Mutating an antibody Fv against an XRE-family regulator

The target is a putative XRE-family transcriptional regulator from the Burkholderia cepacia complex, possibly just one domain of it. Its site is mostly helical, with a few loop residues.

Target sequence: MHTSKTISALRTKAKLTQKQIASALGCSQPHVHYLEHGDVKKPRTSAAMVDGLKALCAKHGVPVVQ

Starting design: VH: QVQLVQSGAEVKKPGSSVKVSCKASGYDFTFSIFNWVRQAPGQGLEWMGWINVLNGRTYYNPKFKGRVTITADKSTSTAYMELSSLRSEDTAVYYCARGDILEDPTYWGQGTTVTVSS VL: DIVMTQSPDSLAVSLGERATINCRSSQSLRDLEGINDLEWYQQKPGQPPKLLIYKASDRASGVPDRFSGSGSGTDFTLTISSLQAEDVAVYYCFHDISDMNTFGGGTKVEIK

Numbering is sequential along each chain. Antibody residues are marked HC (heavy chain) or LC (light chain); unmarked residues are the target's. All structures and binding outcomes here are computed, not measured.

Initially, HC loops contact Leu16, Gln20, Ser23, Ala24, Gly26, Ala55, Lys59 and His60, while LC loops meet Arg11, Thr17 through Lys19, Gln29 and Pro30. Each design is made from, and compared with, the working design, meaning the best so far.

1. Q: What does HC L102N do in CDR-H3? A: Predicted affinity rises. HC Leu102 packs against Leu16, Lys59 and His60, and its backbone hydrogen-bonds to Gln20. Asparagine gives up Leu16, keeps the rest and adds a hydrogen bond to His60, suggesting that a small polar group suits this spot. Elsewhere, HC Phe31 gains Leu56, a hydrogen bond to Gln29 passes from LC Asp31 to the LC Leu32 backbone, and LC Asp37 loses its salt bridge with Lys19. This becomes the working design.

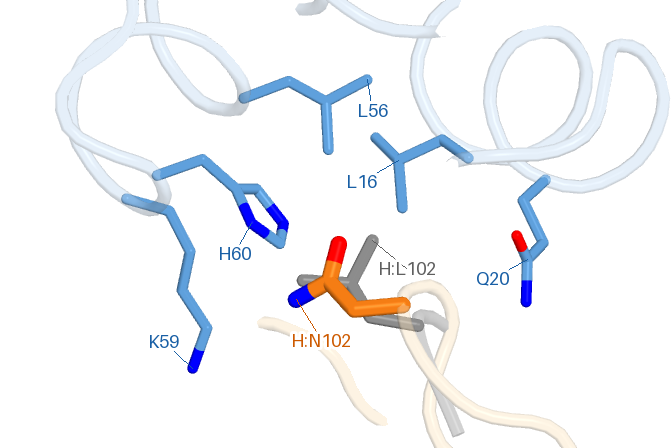
HC L102N near Gln20, Lys59 and His60, with the old side chain gray, the new one orange and target residues blue. In every panel, a dashed line is a polar contact in that particular model; a bond that most other predictions lack is treated as absent in the text.

2. Q: How do HC R57K in CDR-H2 and LC E33D in CDR-L1 fare together? A: They rank far lower. In the working design, HC Arg57 rests on Gly26, while LC Glu33 forms a salt bridge with Arg11 and hydrogen-bonds to the Gln18 backbone. Both mutations preserve charge, yet no reliable complex emerges, and this pairing cannot assign blame.

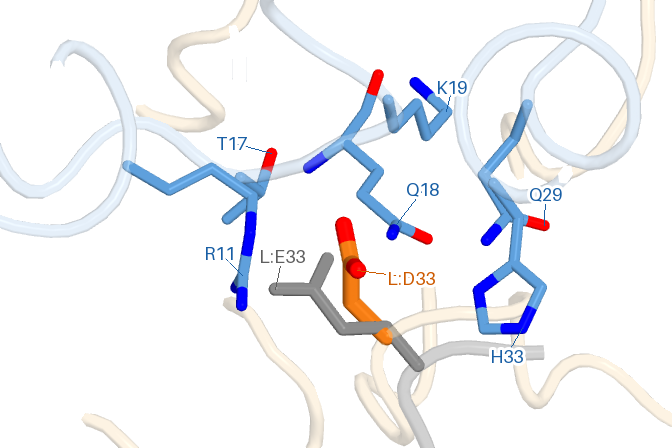
LC E33D near Arg11 and Gln18, overlaid on the earlier pose.

3. Q: What about HC R57K alone? A: It comes out far behind in the prediction. With no dependable pose here either, this mutation could account for the previous result. Arginine's flat guanidinium group may cover Gly26 in a way lysine's amine cannot.

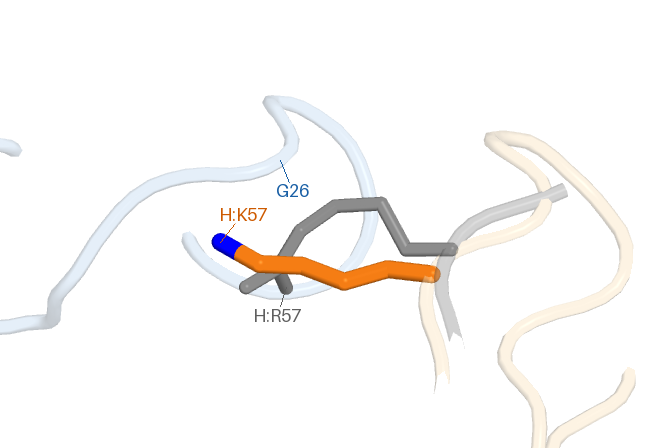
HC R57K beside Gly26.

4. Q: What follows from HC F31H in CDR-H1? A: Predicted affinity falls sharply. HC Phe31 lies against Ala55, Leu56 and Lys59, and the histidine version cannot be placed confidently. A smaller, more polar ring probably suits this largely nonpolar patch poorly.

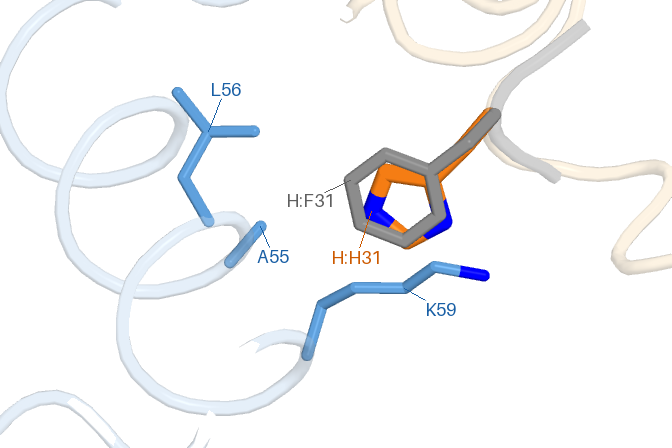
HC F31H near Ala55, Leu56 and Lys59, overlaid on the earlier pose.

5. Q: What happens with HC D104G in CDR-H3 plus LC L32H in CDR-L1? A: The pair is expected to hurt badly. HC Asp104 hydrogen-bonds to Gln20, and LC Leu32 packs against Pro30 and His33. Glycine removes a polar side chain and histidine replaces a nonpolar one; either might explain why the pose becomes uncertain.

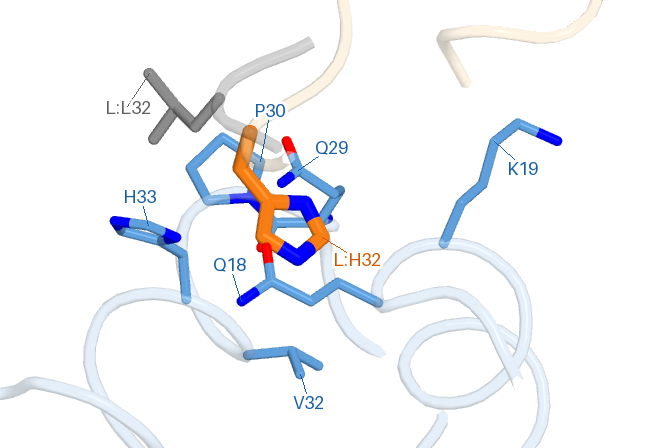
LC L32H near Gln29, Pro30 and His33, overlaid on the earlier pose.

6. Q: How does LC E33D do alongside LC I97F in CDR-L3? A: This design ranks much lower. LC Glu33 engages Arg11 and Gln18, whereas LC Ile97 only grazes Lys19. One mutation shortens an acid and the other adds a bulky ring, but without a trustworthy pose their effects cannot be separated.

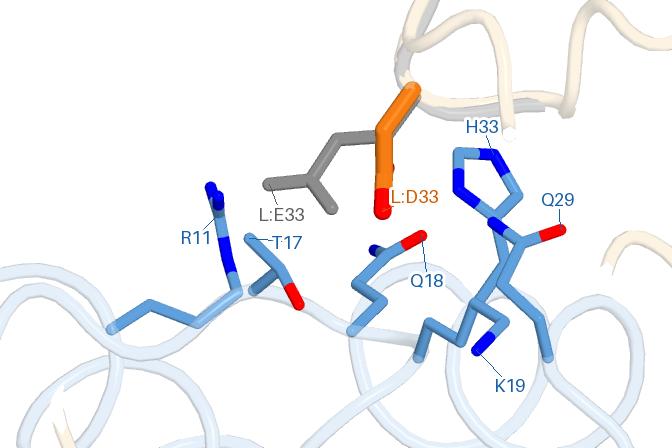
LC E33D near Arg11, Gln18 and Lys19, overlaid on the earlier pose.

7. Q: What is the effect of HC N55L in CDR-H2? A: It is expected to reduce affinity greatly. HC Asn55 hydrogen-bonds to the Ser23 backbone. Leucine is similar in size but its side chain cannot make that bond, which may be why no clear binding mode appears.

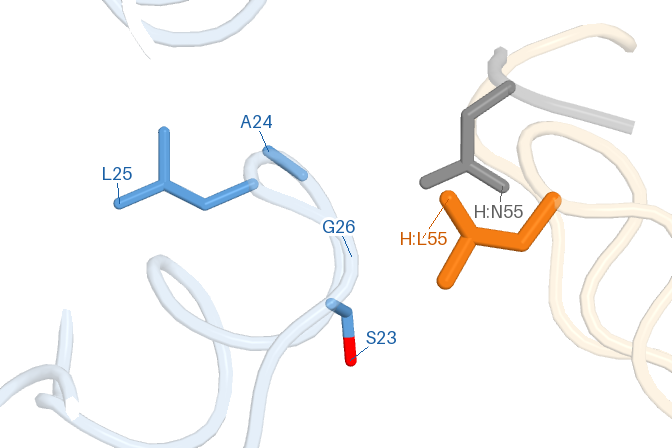
HC N55L beside Ser23 and Ala24.

8. Q: Where does LC L32Q land? A: It comes out behind in the prediction. Like leucine, glutamine contacts Pro30 and His33 and keeps the backbone hydrogen bond to Gln29. It also packs on Gln29, and HC Asn102 picks up Leu16. These contacts do not explain the drop, though leucine may better match the nonpolar proline ring.

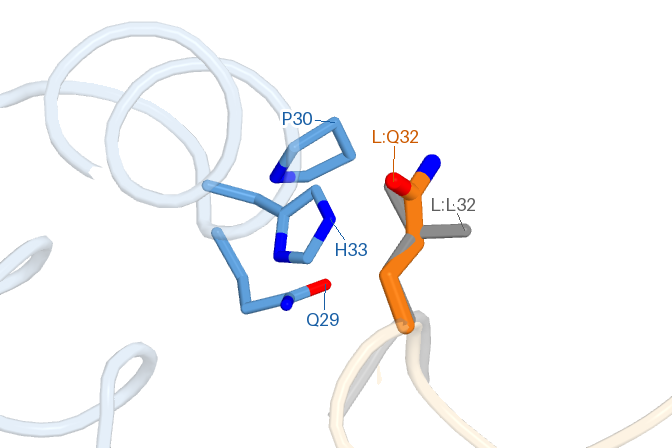
LC L32Q beside Gln29, Pro30 and His33.

9. Q: What comes of combining HC N102I with LC L32N? A: Predicted affinity falls steeply. HC Ile102 reaches Leu16 but lacks asparagine's hydrogen bond to His60. LC Asn32 touches Gln29 and His33 but loses leucine's contact with Pro30. Both backbone hydrogen bonds survive, and either loss could contribute.

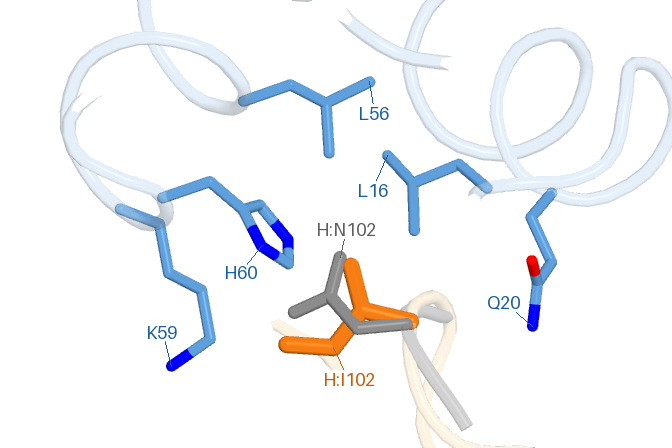
HC N102I near Leu16, Lys59 and His60.

10. Q: How does LC L32V compare? A: It ranks far lower. Valine stays nonpolar, yet gives no convincing pose. Being shorter and branched nearer the backbone, it may miss leucine's fit against Pro30 and His33.

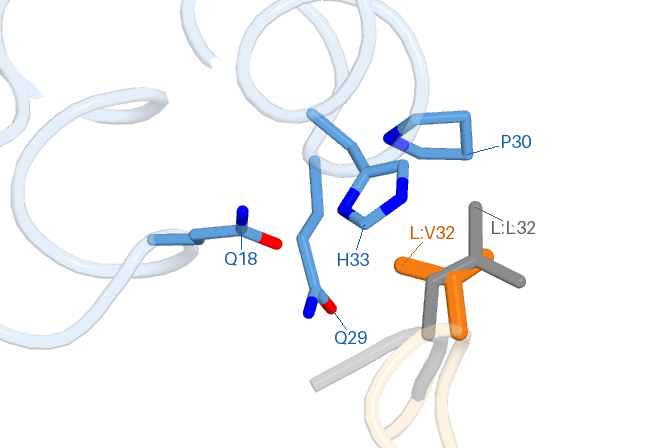
LC L32V near Gln29, Pro30 and His33.

11. Q: What does HC L54Y do in CDR-H2? A: It is expected to hurt considerably. HC Leu54 sits against Ala24. The tyrosine version has no reliable placement, perhaps because its ring needs more room than this helix surface offers.

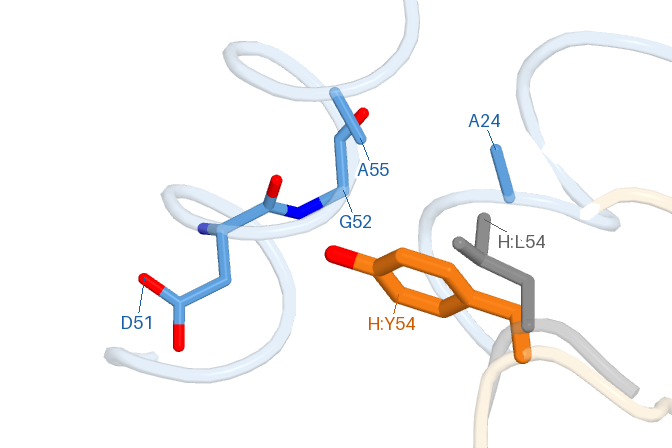
HC L54Y near Ala24, Gly52 and Ala55, overlaid on the earlier pose.

12. Q: How about HC I101M in CDR-H3 with LC L32N? A: The pair comes out far behind in the prediction. HC Ile101 packs against Ser23, and LC Leu32 against Pro30 and His33. Their replacements, one more flexible and one polar, leave the pose unresolved. LC L32N is shared with design 9 but is isolated in neither.

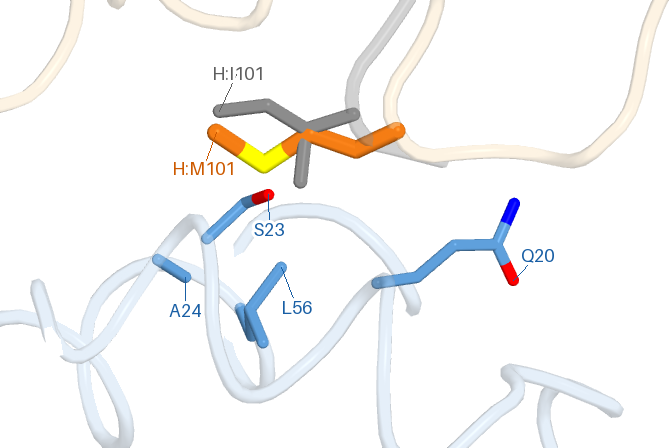
HC I101M near Gln20, Ser23 and Ala24.

13. Q: What results from HC N102K? A: Predicted affinity falls a long way. HC Asn102 lies by Lys59 and hydrogen-bonds to His60. Lysine would bring a long, positive side chain close to another, so crowding or repulsion may explain the lack of a credible complex.

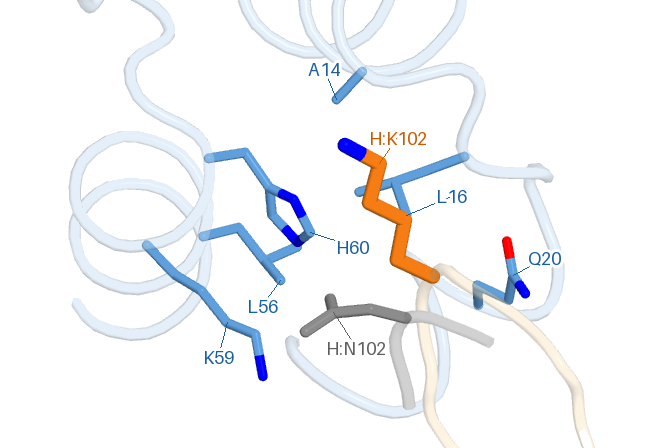
HC N102K near Leu16, Lys59 and His60.

14. Q: How does LC E33N fare? A: It is expected to reduce affinity severely. Neutral asparagine cannot reproduce the salt bridge between LC Glu33 and Arg11, and the pose becomes doubtful. Charge plausibly matters, although the side chain also shortens.

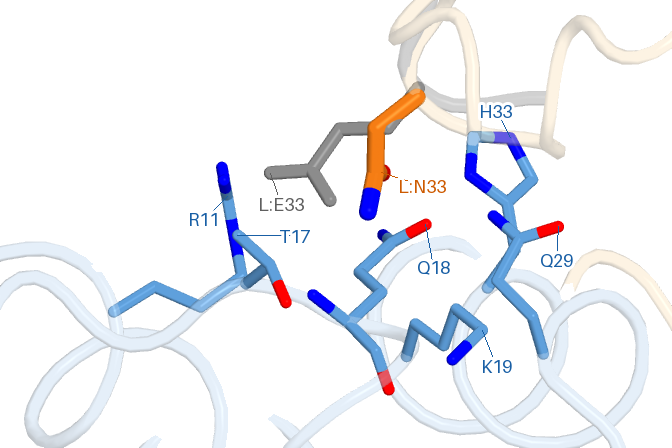
LC E33N near Arg11 and Gln18, overlaid on the earlier pose.

15. Q: What happens when HC E103S in CDR-H3 joins LC D96P in CDR-L3? A: The design ranks much lower. HC Glu103 merely brushes Gln20, while LC Asp96 holds Lys19 through a salt bridge, packing and a backbone hydrogen bond. No firm pose emerges. Proline, uncharged and restrictive to the backbone, is the likelier cause, but neither mutation is tested alone.

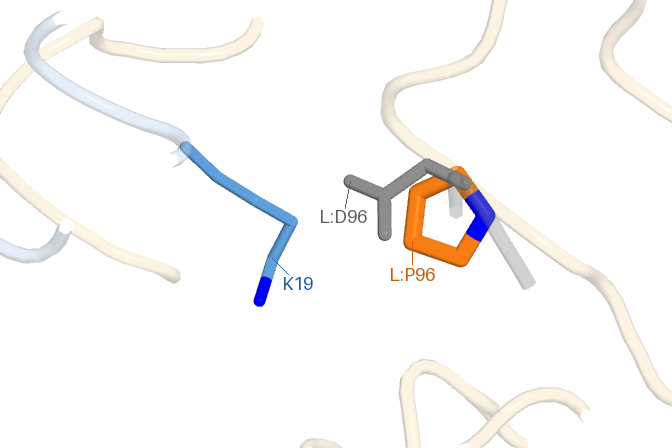
LC D96P beside Lys19.

16. Q: What is the outcome of HC R57H? A: It finishes far behind in the prediction. As with lysine, replacing the arginine that lies on Gly26 leaves no dependable pose. Histidine is flat but shorter and mostly neutral, so arginine's combination of reach and shape may matter.

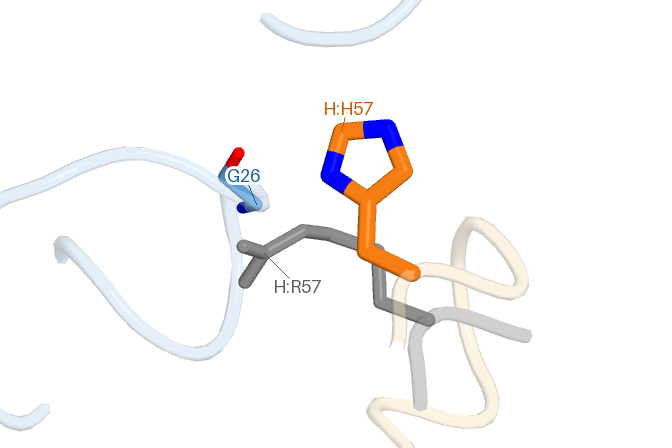
HC R57H beside Gly26.

17. Q: How does LC E33D do alongside LC D37N in CDR-L1? A: The pair is expected to enhance affinity. LC Asp33 keeps glutamate's contacts with Arg11 and Gln18, and LC Asn37 packs against Lys19 as aspartate does. Elsewhere, HC Asn52 gains a hydrogen bond to Ser23, and HC Ile101 gains packing and a backbone hydrogen bond with Gln20. HC Asp28 loses its salt bridge with Lys59, and HC Phe31 loses Leu56. The benefit may come from this resettling, but neither mutation can be credited alone. Designs 2 and 6 evidently do not rule out LC Asp33. This becomes the working design.

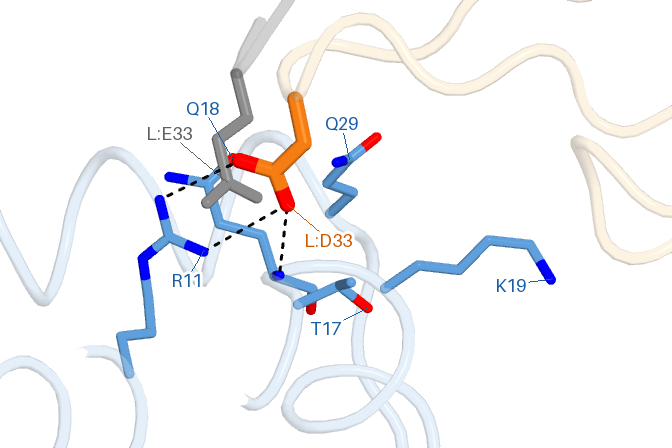
LC E33D near Arg11, Gln18 and Lys19.

18. Q: What does LC I97E do? A: Predicted affinity falls. Like isoleucine, glutamate only skims Lys19 and forms no salt bridge with it. HC Asp28 regains its bridge to Lys59, while LC Leu32 loses its backbone hydrogen bond to Gln29. The contacts offer no clear cause.

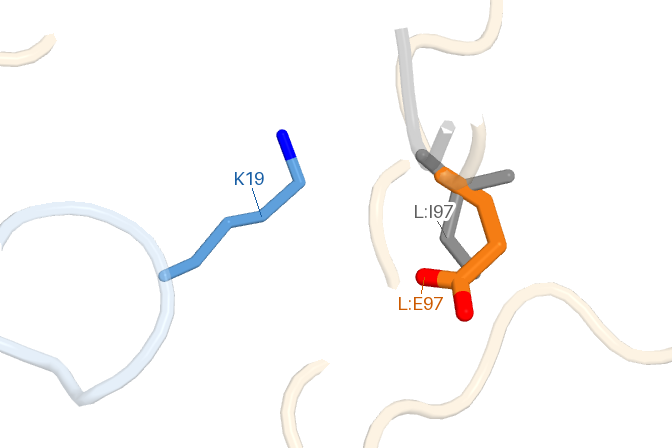
LC I97E beside Lys19.

The best overall is design 17, carrying HC L102N, LC E33D and LC D37N. It ranks far higher than the start, and its predicted interface is moderately confident.

Final design: VH: QVQLVQSGAEVKKPGSSVKVSCKASGYDFTFSIFNWVRQAPGQGLEWMGWINVLNGRTYYNPKFKGRVTITADKSTSTAYMELSSLRSEDTAVYYCARGDINEDPTYWGQGTTVTVSS VL: DIVMTQSPDSLAVSLGERATINCRSSQSLRDLDGINNLEWYQQKPGQPPKLLIYKASDRASGVPDRFSGSGSGTDFTLTISSLQAEDVAVYYCFHDISDMNTFGGGTKVEIK

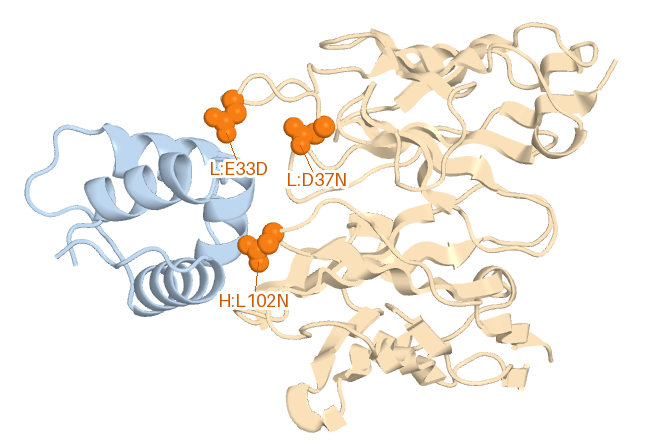
The whole final complex, with the target pale blue, the binder pale orange and side chains that differ from the start as orange spheres.

For this target, the predictions favor a small, neutral hydrogen-bonding partner for His60, supplied by HC Asn102. They favor nonpolar contacts from HC Phe31 on Ala55 and Lys59, HC Leu54 on Ala24, and LC Leu32 on Pro30, along with HC Asn55 bonding to Ser23 and HC Arg57 covering Gly26. HC Asn52 and HC Ile101 add contacts around Ser23 and Gln20, though neither is tested alone. Acids at LC 33 and LC 96 meet Arg11 and Lys19, while LC 37 can be neutral, at least alongside LC Asp33.

The predictions argue against lysine at HC 102, a bulky ring at HC 54, neutralizing LC 33 or adding an acid at LC 97. Even conservative-looking swaps at HC 31, HC 57 and LC 32 rank far lower, so shape appears to matter as much as chemical class.